The target was a bacterial inorganic diphosphatase, an enzyme that splits pyrophosphate into phosphate.

Target sequence: MPNYSKLRAFNDDDDFNMVVETPRGSTVKLRYEPKTKVFTVSRALSLGLSYPFDWGFIPGTKAEDGDPVDALAIHDSATFPGVVLPCRALGVVDVSQKGDNGREENPRLILMPSWHERMGEFEKATGLPKRLREEIEQFFVSATFFTGKNPRIEGWRGPKAALHIVKKARTNRT

Starting minibinder, 70 residues: GLSKEQIKGLEKVSDDYLPDQLEQNKKIRKAAKANGGRATRADVQEWEQNIRAAYETFQRQIARVLSQNQ

Structure prediction before any mutation:
Amino acid sequence: MPNYSKLRAFNDDDDFNMVVETPRGSTVKLRYEPKTKVFTVSRALSLGLSYPFDWGFIPGTKAEDGDPVDALAIHDSATFPGVVLPCRALGVVDVSQKGDNGREENPRLILMPSWHERMGEFEKATGLPKRLREEIEQFFVSATFFTGKNPRIEGWRGPKAALHIVKKARTNRT
Amino acid sequence: GLSKEQIKGLEKVSDDYLPDQLEQNKKIRKAAKANGGRATRADVQEWEQNIRAAYETFQRQIARVLSQNQ
Repeated sequence: MPNYSKLRAFNDDDDFNMVVETPRGSTVKLRYEPKTKVFTVSRALSLGLSYPFDWGFIPGTKAEDGDPVDALAIHDSATFPGVVLPCRALGVVDVSQKGDNGREENPRLILMPSWHERMGEFEKATGLPKRLREEIEQFFVSATFFTGKNPRIEGWRGPKAALHIVKKARTNRT
Repeated sequence: GLSKEQIKGLEKVSDDYLPDQLEQNKKIRKAAKANGGRATRADVQEWEQNIRAAYETFQRQIARVLSQNQ
């Protein structure tokens, strides 16, 4: 696989890249290993569970846990591991989970393709429909239920918060 | 095991997977900008076809490099 560590986060002020690790529909979590440049199976999901949307990371970022910023991209197109998706932010799901030193914040970006026609109804600045947010929340809790991290949904924030997280986490100054 | 030629071939195949995707991303972003911020269904379908073709090419090239050791 390519060296995704060399990709820049931003294409424009509000348009940034997401590298797909685990495509929508997958029953296994895939993870990009930057040292070896391969995708590996991190774990199988619980029975009956699959990724509702594309899952991956923002290249050229490093969060406090040392990994790139995590993101979920809402769209209907089929993708593959390693696809680079140009995105804009919808918001952030604030998740806390059990870490070595107590509960730790693990925010996850909620994105959409910067060009996706079918997302026009979500561009009214009203945010995601309540039912969709609840399904995303239940996915995040269920997907990590057996990992021992005891995830908890703390709330949602808007697209400005998502943008701030990416800008703060950037490792590539140029 | 893998020969030096196979390792070099895998590296080239890996390096080649990304440039076409990035070019298609530029194309669809430009098309969306020209259309009020949203790509048409046809533009999205072209993008989808191109990323699938790129992935299938990547898989075929990996298989070709590895078959040299049979």

The site centered on a largely hydrophobic stretch, target Thr79 to Pro86, and included the target's N-terminus, an acidic loop around its Asp15 and a loop bearing its Trp115. The binder covered it with two helices and their connecting loop. Every complex was modeled and every outcome predicted; nothing was measured. Residues below belong to the binder unless assigned to the target.

## Mutant 1

Think of Ser14→Leu/Leu22→Tyr/Ile51→Ala as a large predicted downgrade from the starting design. Ser14 had hydrogen-bonded to the backbone of target Met1, Leu22 had rested on target Val84, and Ile51 on target Thr79 and Val83. The mutant could not be placed reliably, so crowding at 14 and 22 or a cavity at 51 remained conjecture.

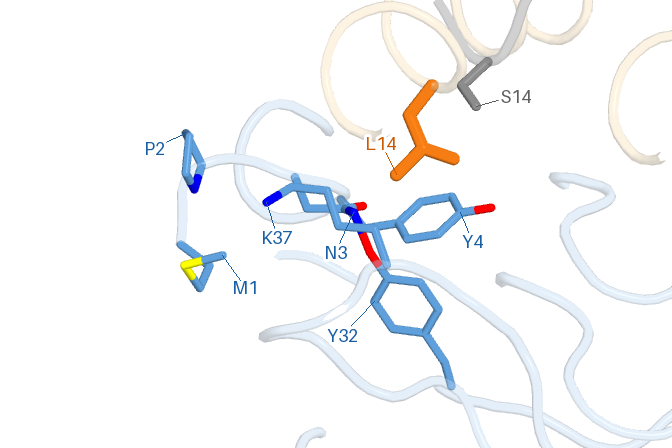
Ser14→Leu near target Met1 and Pro2, with the old side chain gray, the new one orange and target residues blue. Throughout, dashed lines are the polar contacts of just the one model drawn; the description keeps to bonds found in a majority of the models.

## Mutant 2

The Glu11→Gln/Pro19→Glu/Phe58→Tyr mutations boosted predicted affinity. Tyr58 kept its ring against target Met1 and added a hydrogen bond to that residue's backbone, while Ser14 lost its own. Positions 11 and 19 made no lasting contact before or after, though removing proline may have steadied the first helix. This mutant became the current lead.

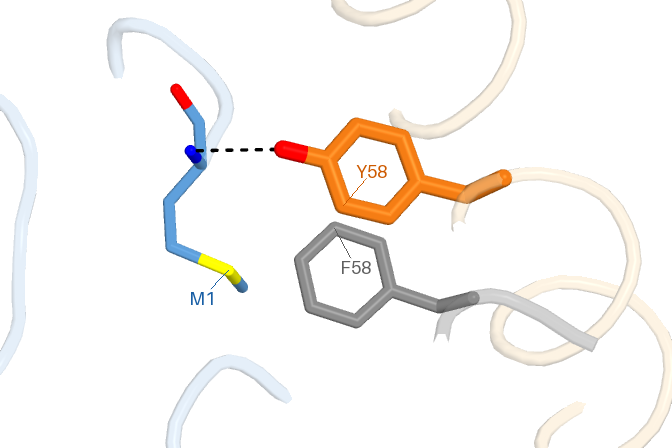
Phe58→Tyr beside target Met1.

## Mutant 3

For Leu22→Gly/Glu48→Lys/Ile51→Pro, the computed effect was strongly unfavorable. Gly22 gave up contact with target Leu7, and Pro51 kept target Phe80 but lost target Val83. Glycine and proline also tend to destabilize helices, and these costs probably outweighed a new salt bridge from Lys48 to target Asp76.

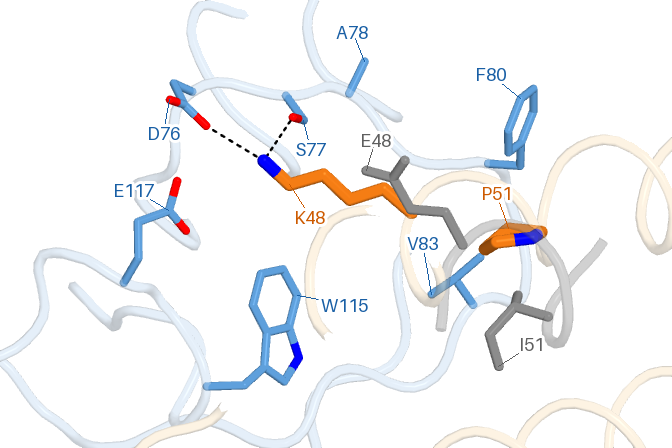
Glu48→Lys/Ile51→Pro with target Asp76, Ser77, Phe80 and Val83.

## Mutant 4

Adding Arg29→Asn/Trp47→His was predicted to make binding tighter. Both positions lost contacts: Asn29 gave up salt bridges to target Asp12 and Asp15, and His47 only grazed target Trp115, where tryptophan had also covered target Val83 and Leu85. Elsewhere, however, Leu10 gained target Thr36 and Val38, and Gln11 hydrogen-bonded to the backbone of target Lys35. Smaller side chains may have let the binder settle differently. Both mutations joined the current lead.

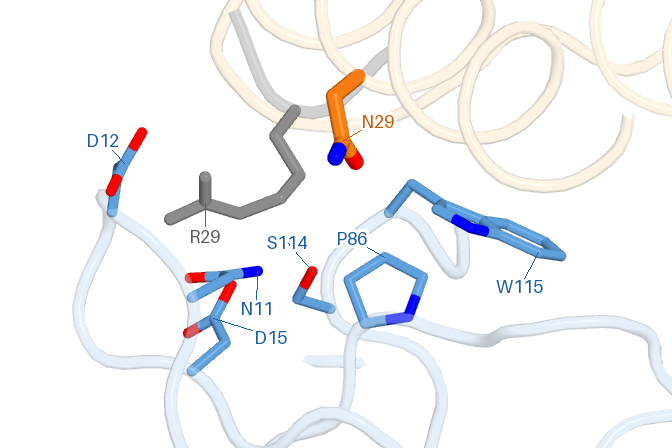
Arg29→Asn near target Asp12, Asp15 and Pro86.

## Mutant 5

The modeled complex suggested that Asn29→Arg/Ile51→Val greatly loosened binding versus the current lead. Arg29 recovered its salt bridges, but the binder shifted and the new Leu10 and Gln11 contacts disappeared. The shorter Val51 kept target Val83 while losing target Thr79 and Phe80. Either mutation could have been responsible; extra salt bridges did not guarantee a better design.

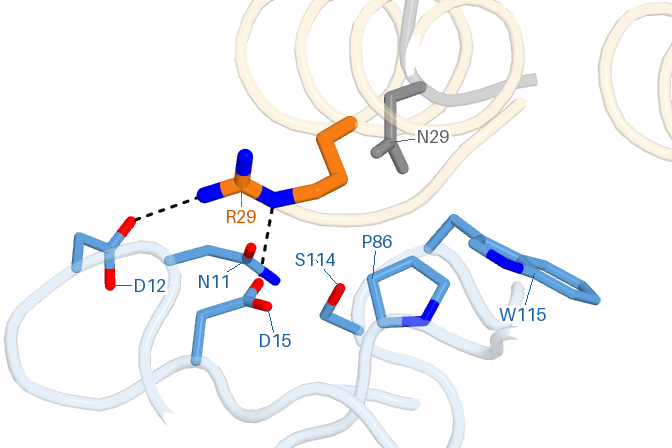
Asn29→Arg near target Asn11, Asp12 and Asp15.

## Mutant 6

Ile28→Arg/Ala39→Pro amounted to a steep downgrade in predicted binding. Both positions still touched target Trp115, but Ala39's backbone hydrogen bond to it vanished and the binder moved. Proline lacks an amide hydrogen and restricts the backbone, which may have disrupted that pairing, while arginine brought charge to a hydrophobic contact.

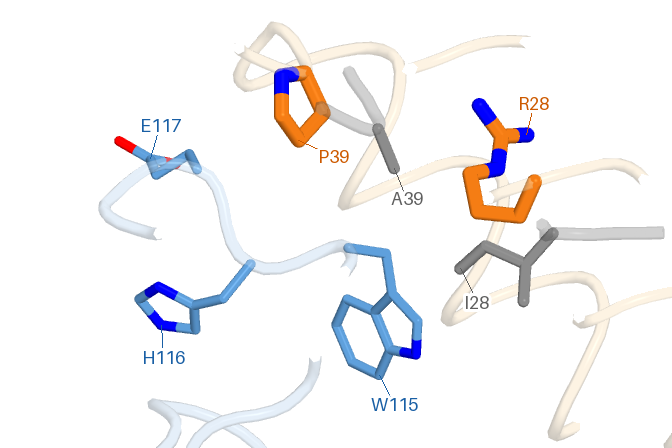
Ile28→Arg/Ala39→Pro around target Trp115.

## Mutant 7

The Leu10→Gly/Leu22→Glu/Gly37→Leu mutations severely compromised modeled affinity. Gly10 had no side chain to offer target Thr36 and Val38. Glu22 lost target Val84 and only brushed target Leu7, a nonpolar patch likely to disfavor a carboxylate. The binder shifted, and position 37 stayed marginal to the interface.

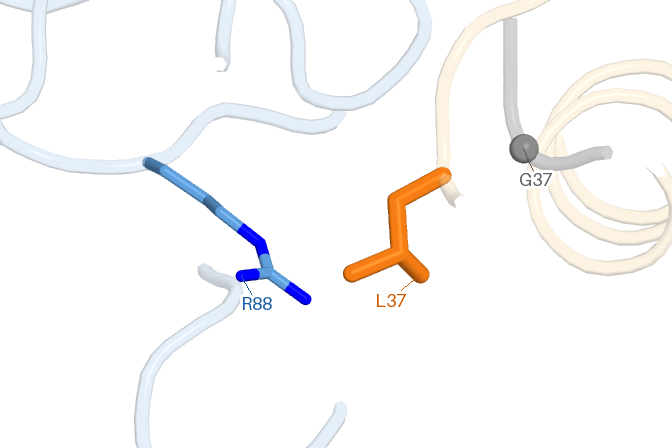
Gly37→Leu with target Arg88.

## Mutant 8

The predicted effect of Ile28→Val/Ala39→Ile/Glu48→Leu was unfavorable. All three new side chains touched target Trp115, yet position 39 lost its backbone hydrogen bond there, and position 48 lost one to the backbone of target Ala78. In the shifted complex, hydrophobic contact apparently did not repay those losses.

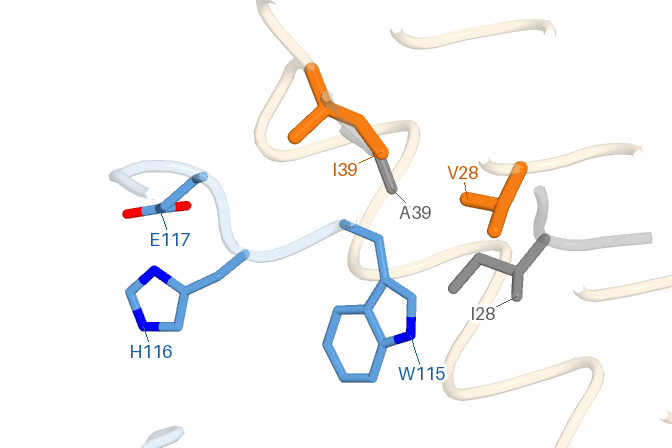
Ile28→Val/Ala39→Ile near target Trp115 and Glu117.

## Mutant 9

Introducing Gln21→Lys/Leu22→Met/Arg41→Ile was expected to make binding much weaker. No dependable placement emerged, leaving only the old contacts as clues. Gln21 had lain against target Val83, Leu22 against target Leu7 and Val84, and Arg41 had formed a salt bridge with target Glu117 that isoleucine could not supply.

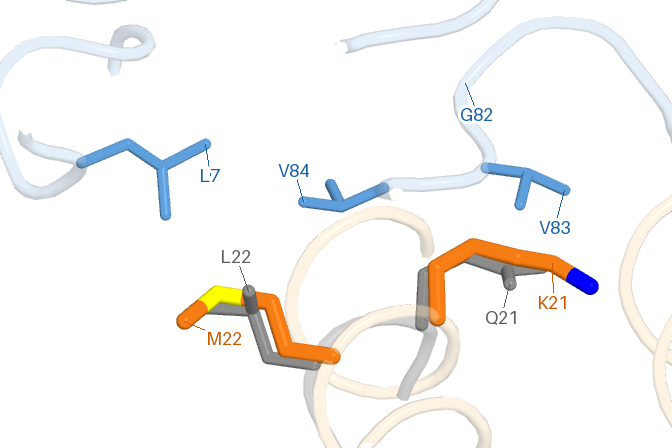
Gln21→Lys/Leu22→Met near target Leu7, Val83 and Val84.

## Mutant 10

Modeling suggested that Leu18→Gln/Glu19→Asp left binding about unchanged. Gln18 traded contact with target Pro2 and Leu7 for hydrogen bonds to target Tyr32 and the backbone of target Tyr4, while Asp19 met target Met1. Polar gains may have balanced hydrophobic losses. The current lead was retained.

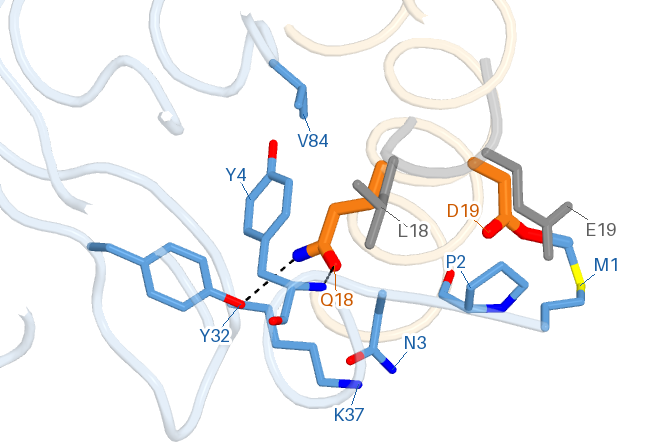
Leu18→Gln/Glu19→Asp among target Met1, Pro2, Tyr4 and Tyr32.

## Mutant 11

Think of Ile28→Phe/Lys33→Glu as roughly neutral for predicted binding. Phenylalanine lay against target Trp115 as isoleucine had. Glu33 lost the salt bridge to target Asp13, suggesting that this pair was dispensable or was offset by gains elsewhere. Neither mutation was kept.

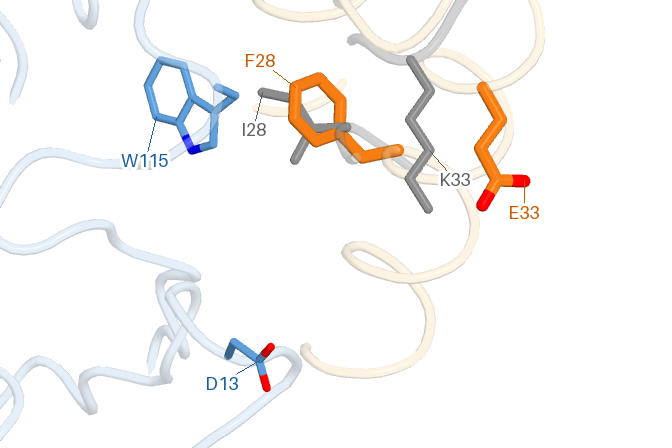
Ile28→Phe/Lys33→Glu with target Trp115 and Asp13.

## Mutant 12

The Gln11→Glu/His47→Trp reversions left computed affinity about the same. Trp47 again covered target Val83, Leu85 and Trp115, while positions 10, 11 and 14 lost contacts along target Lys35 to Val38. The two sets of contacts seemed comparable in value, and the current lead stood.

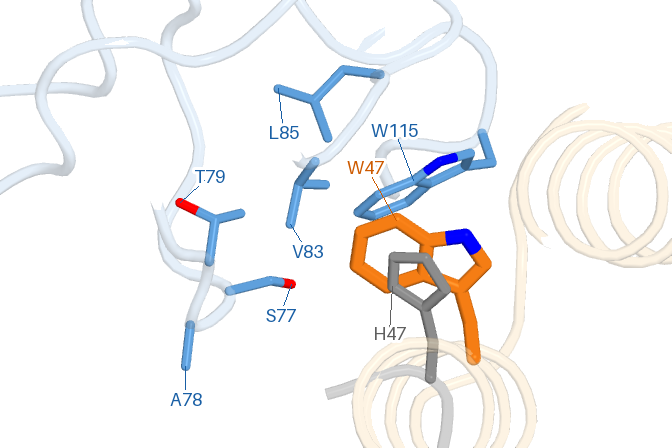
His47→Trp near target Val83, Leu85 and Trp115.

## Mutant 13

For Leu18→Val/Gln21→Arg, the prediction was strongly unfavorable. Val18 no longer reached target Pro2 and Leu7 and, unlike Gln18, offered no hydrogen bonds in exchange. Arg21 lay against target Gly82 and Val83 without gaining a salt bridge, a possible further cost.

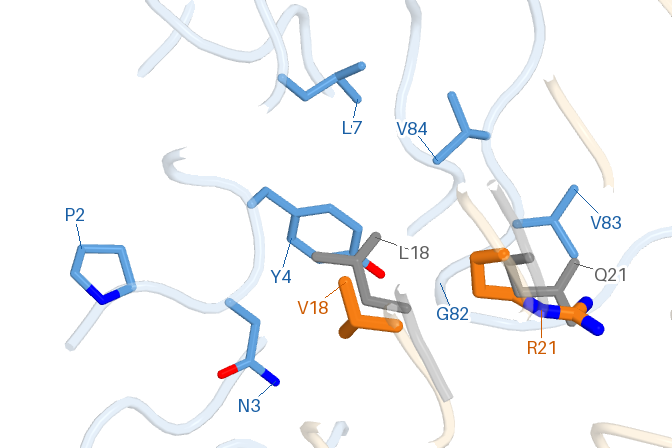
Leu18→Val/Gln21→Arg with target Pro2, Leu7, Gly82 and Val83.

## Mutant 14

Adding Gln21→Phe/Ile28→Tyr/Arg52→Trp was predicted to weaken binding sharply. The original residues had contacted target Val83, Trp115 and Phe80, respectively. Three bulky rings may have overfilled the interface, but the mutant's placement was too uncertain to tell.

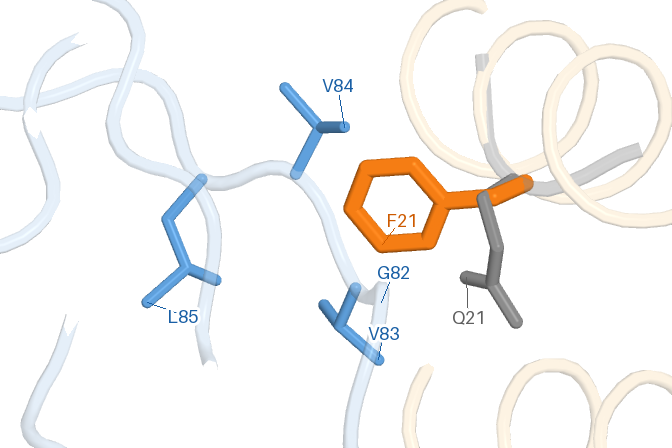
Gln21→Phe, overlaid on the current lead's pose, near target Gly82 to Leu85.

## Mutant 15

In the modeled complex, Tyr17→His/Arg38→Lys loosened binding considerably. Tyr17 had hydrogen-bonded to the backbone of target Pro81, and Arg38 to that of target Glu117. Both bonds disappeared and the binder shifted. Although the substitutions looked conservative, the shorter side chains probably lacked the necessary reach or geometry.

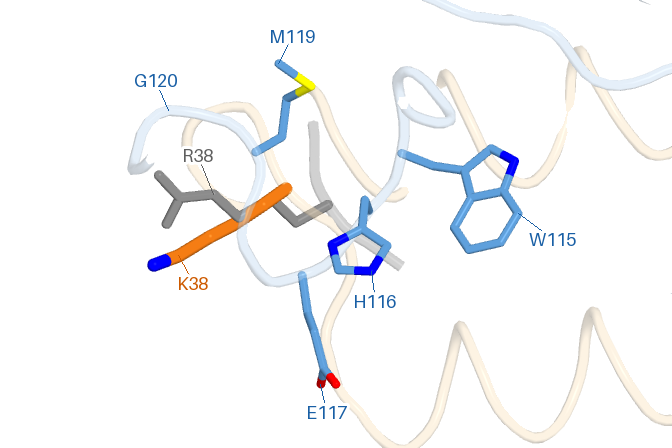
Arg38→Lys near target Trp115 to Glu117.

## Mutant 16

Asn25→Ser/Gln49→Arg was a predicted upgrade to binding. Asn25 had rested on target Pro86, whereas the smaller serine sat against target Val84 and hydrogen-bonded to its backbone. One helical turn away, Asn29 gained hydrogen bonds to target Asp13 and Asp15. Position 49 made no persistent contact in either form, though a contribution could not be excluded. Both mutations entered the current lead.

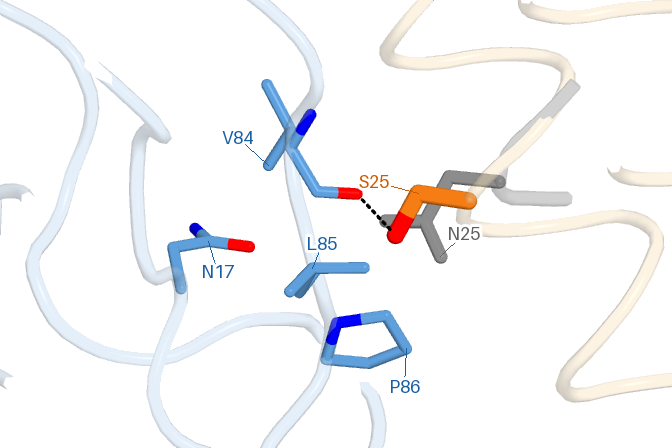
Asn25→Ser beside target Val84, Leu85 and Pro86.

## Mutant 17

The Leu2→Thr/Gln11→His mutations spared modeled affinity without improving it. His11 reproduced glutamine's hydrogen bond to the backbone of target Lys35 and its contacts with target Thr36 and Lys37. Thr2 lost only a glancing contact with target Thr36. Neither was carried forward.

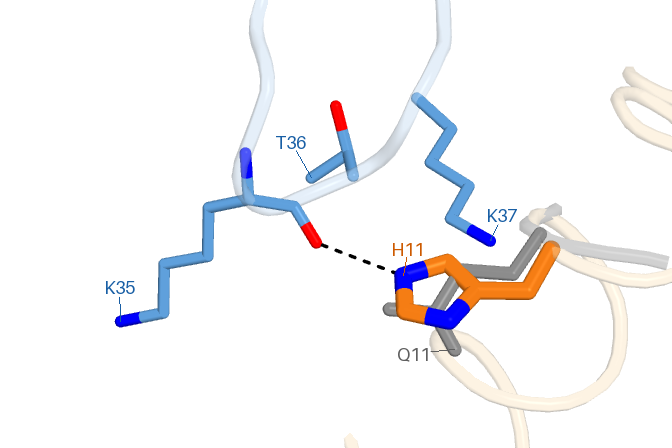
Gln11→His beside target Lys35, Thr36 and Lys37.

## Mutant 18

The computed effect of Leu10→Phe/Tyr17→His/Ile28→Glu was highly unfavorable, and no trustworthy complex resulted. Plausible causes included extra bulk at target Thr36 and Val38, loss of Tyr17's bond to target Pro81, and a charge where isoleucine had met target Trp115.

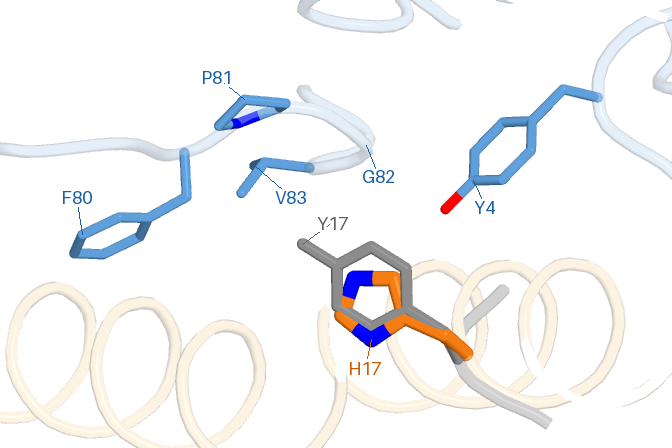
Tyr17→His, overlaid on the current lead's pose, near target Pro81 and Gly82.

## The best design and its lessons

Mutant 16 was the best overall, with far better predicted binding than the start. It carried Glu11→Gln/Pro19→Glu/Asn25→Ser/Arg29→Asn/Trp47→His/Gln49→Arg/Phe58→Tyr.

Final sequence: GLSKEQIKGLQKVSDDYLEDQLEQSKKINKAAKANGGRATRADVQEHERNIRAAYETYQRQIARVLSQNQ

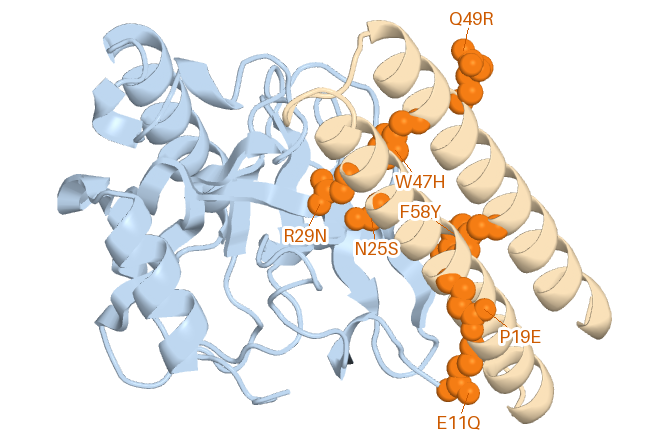
The final complex, target pale blue and binder pale orange, with side chains that differ from the start as orange spheres.

Because mutations always came in groups, preferences at single positions remained inferences. The predictions favored a hydrophobic center: Leu22 on target Leu7 and Val84, Ile51 on target Thr79, Phe80 and Val83, and a nonpolar residue at 28, joined by Ala32 and Val44, around target Trp115. Position 18 suited leucine or a hydrogen-bonding glutamine.

Around that center, they favored hydrogen bonds to the target's backbone from Tyr17, Ser25, Arg38, Tyr58 and the main chain of Ala39, along with glutamine at 21 and a compact, neutral Asn29 facing the target's acidic loop. Positions 2, 11, 19, 33 and 47 allowed some variety.

They disfavored combinations that put glycine or proline at helical contacts, placed charge at 21, 22 or 28, shortened Tyr17 or Ile51, replaced Ala39, or added several bulky rings at once.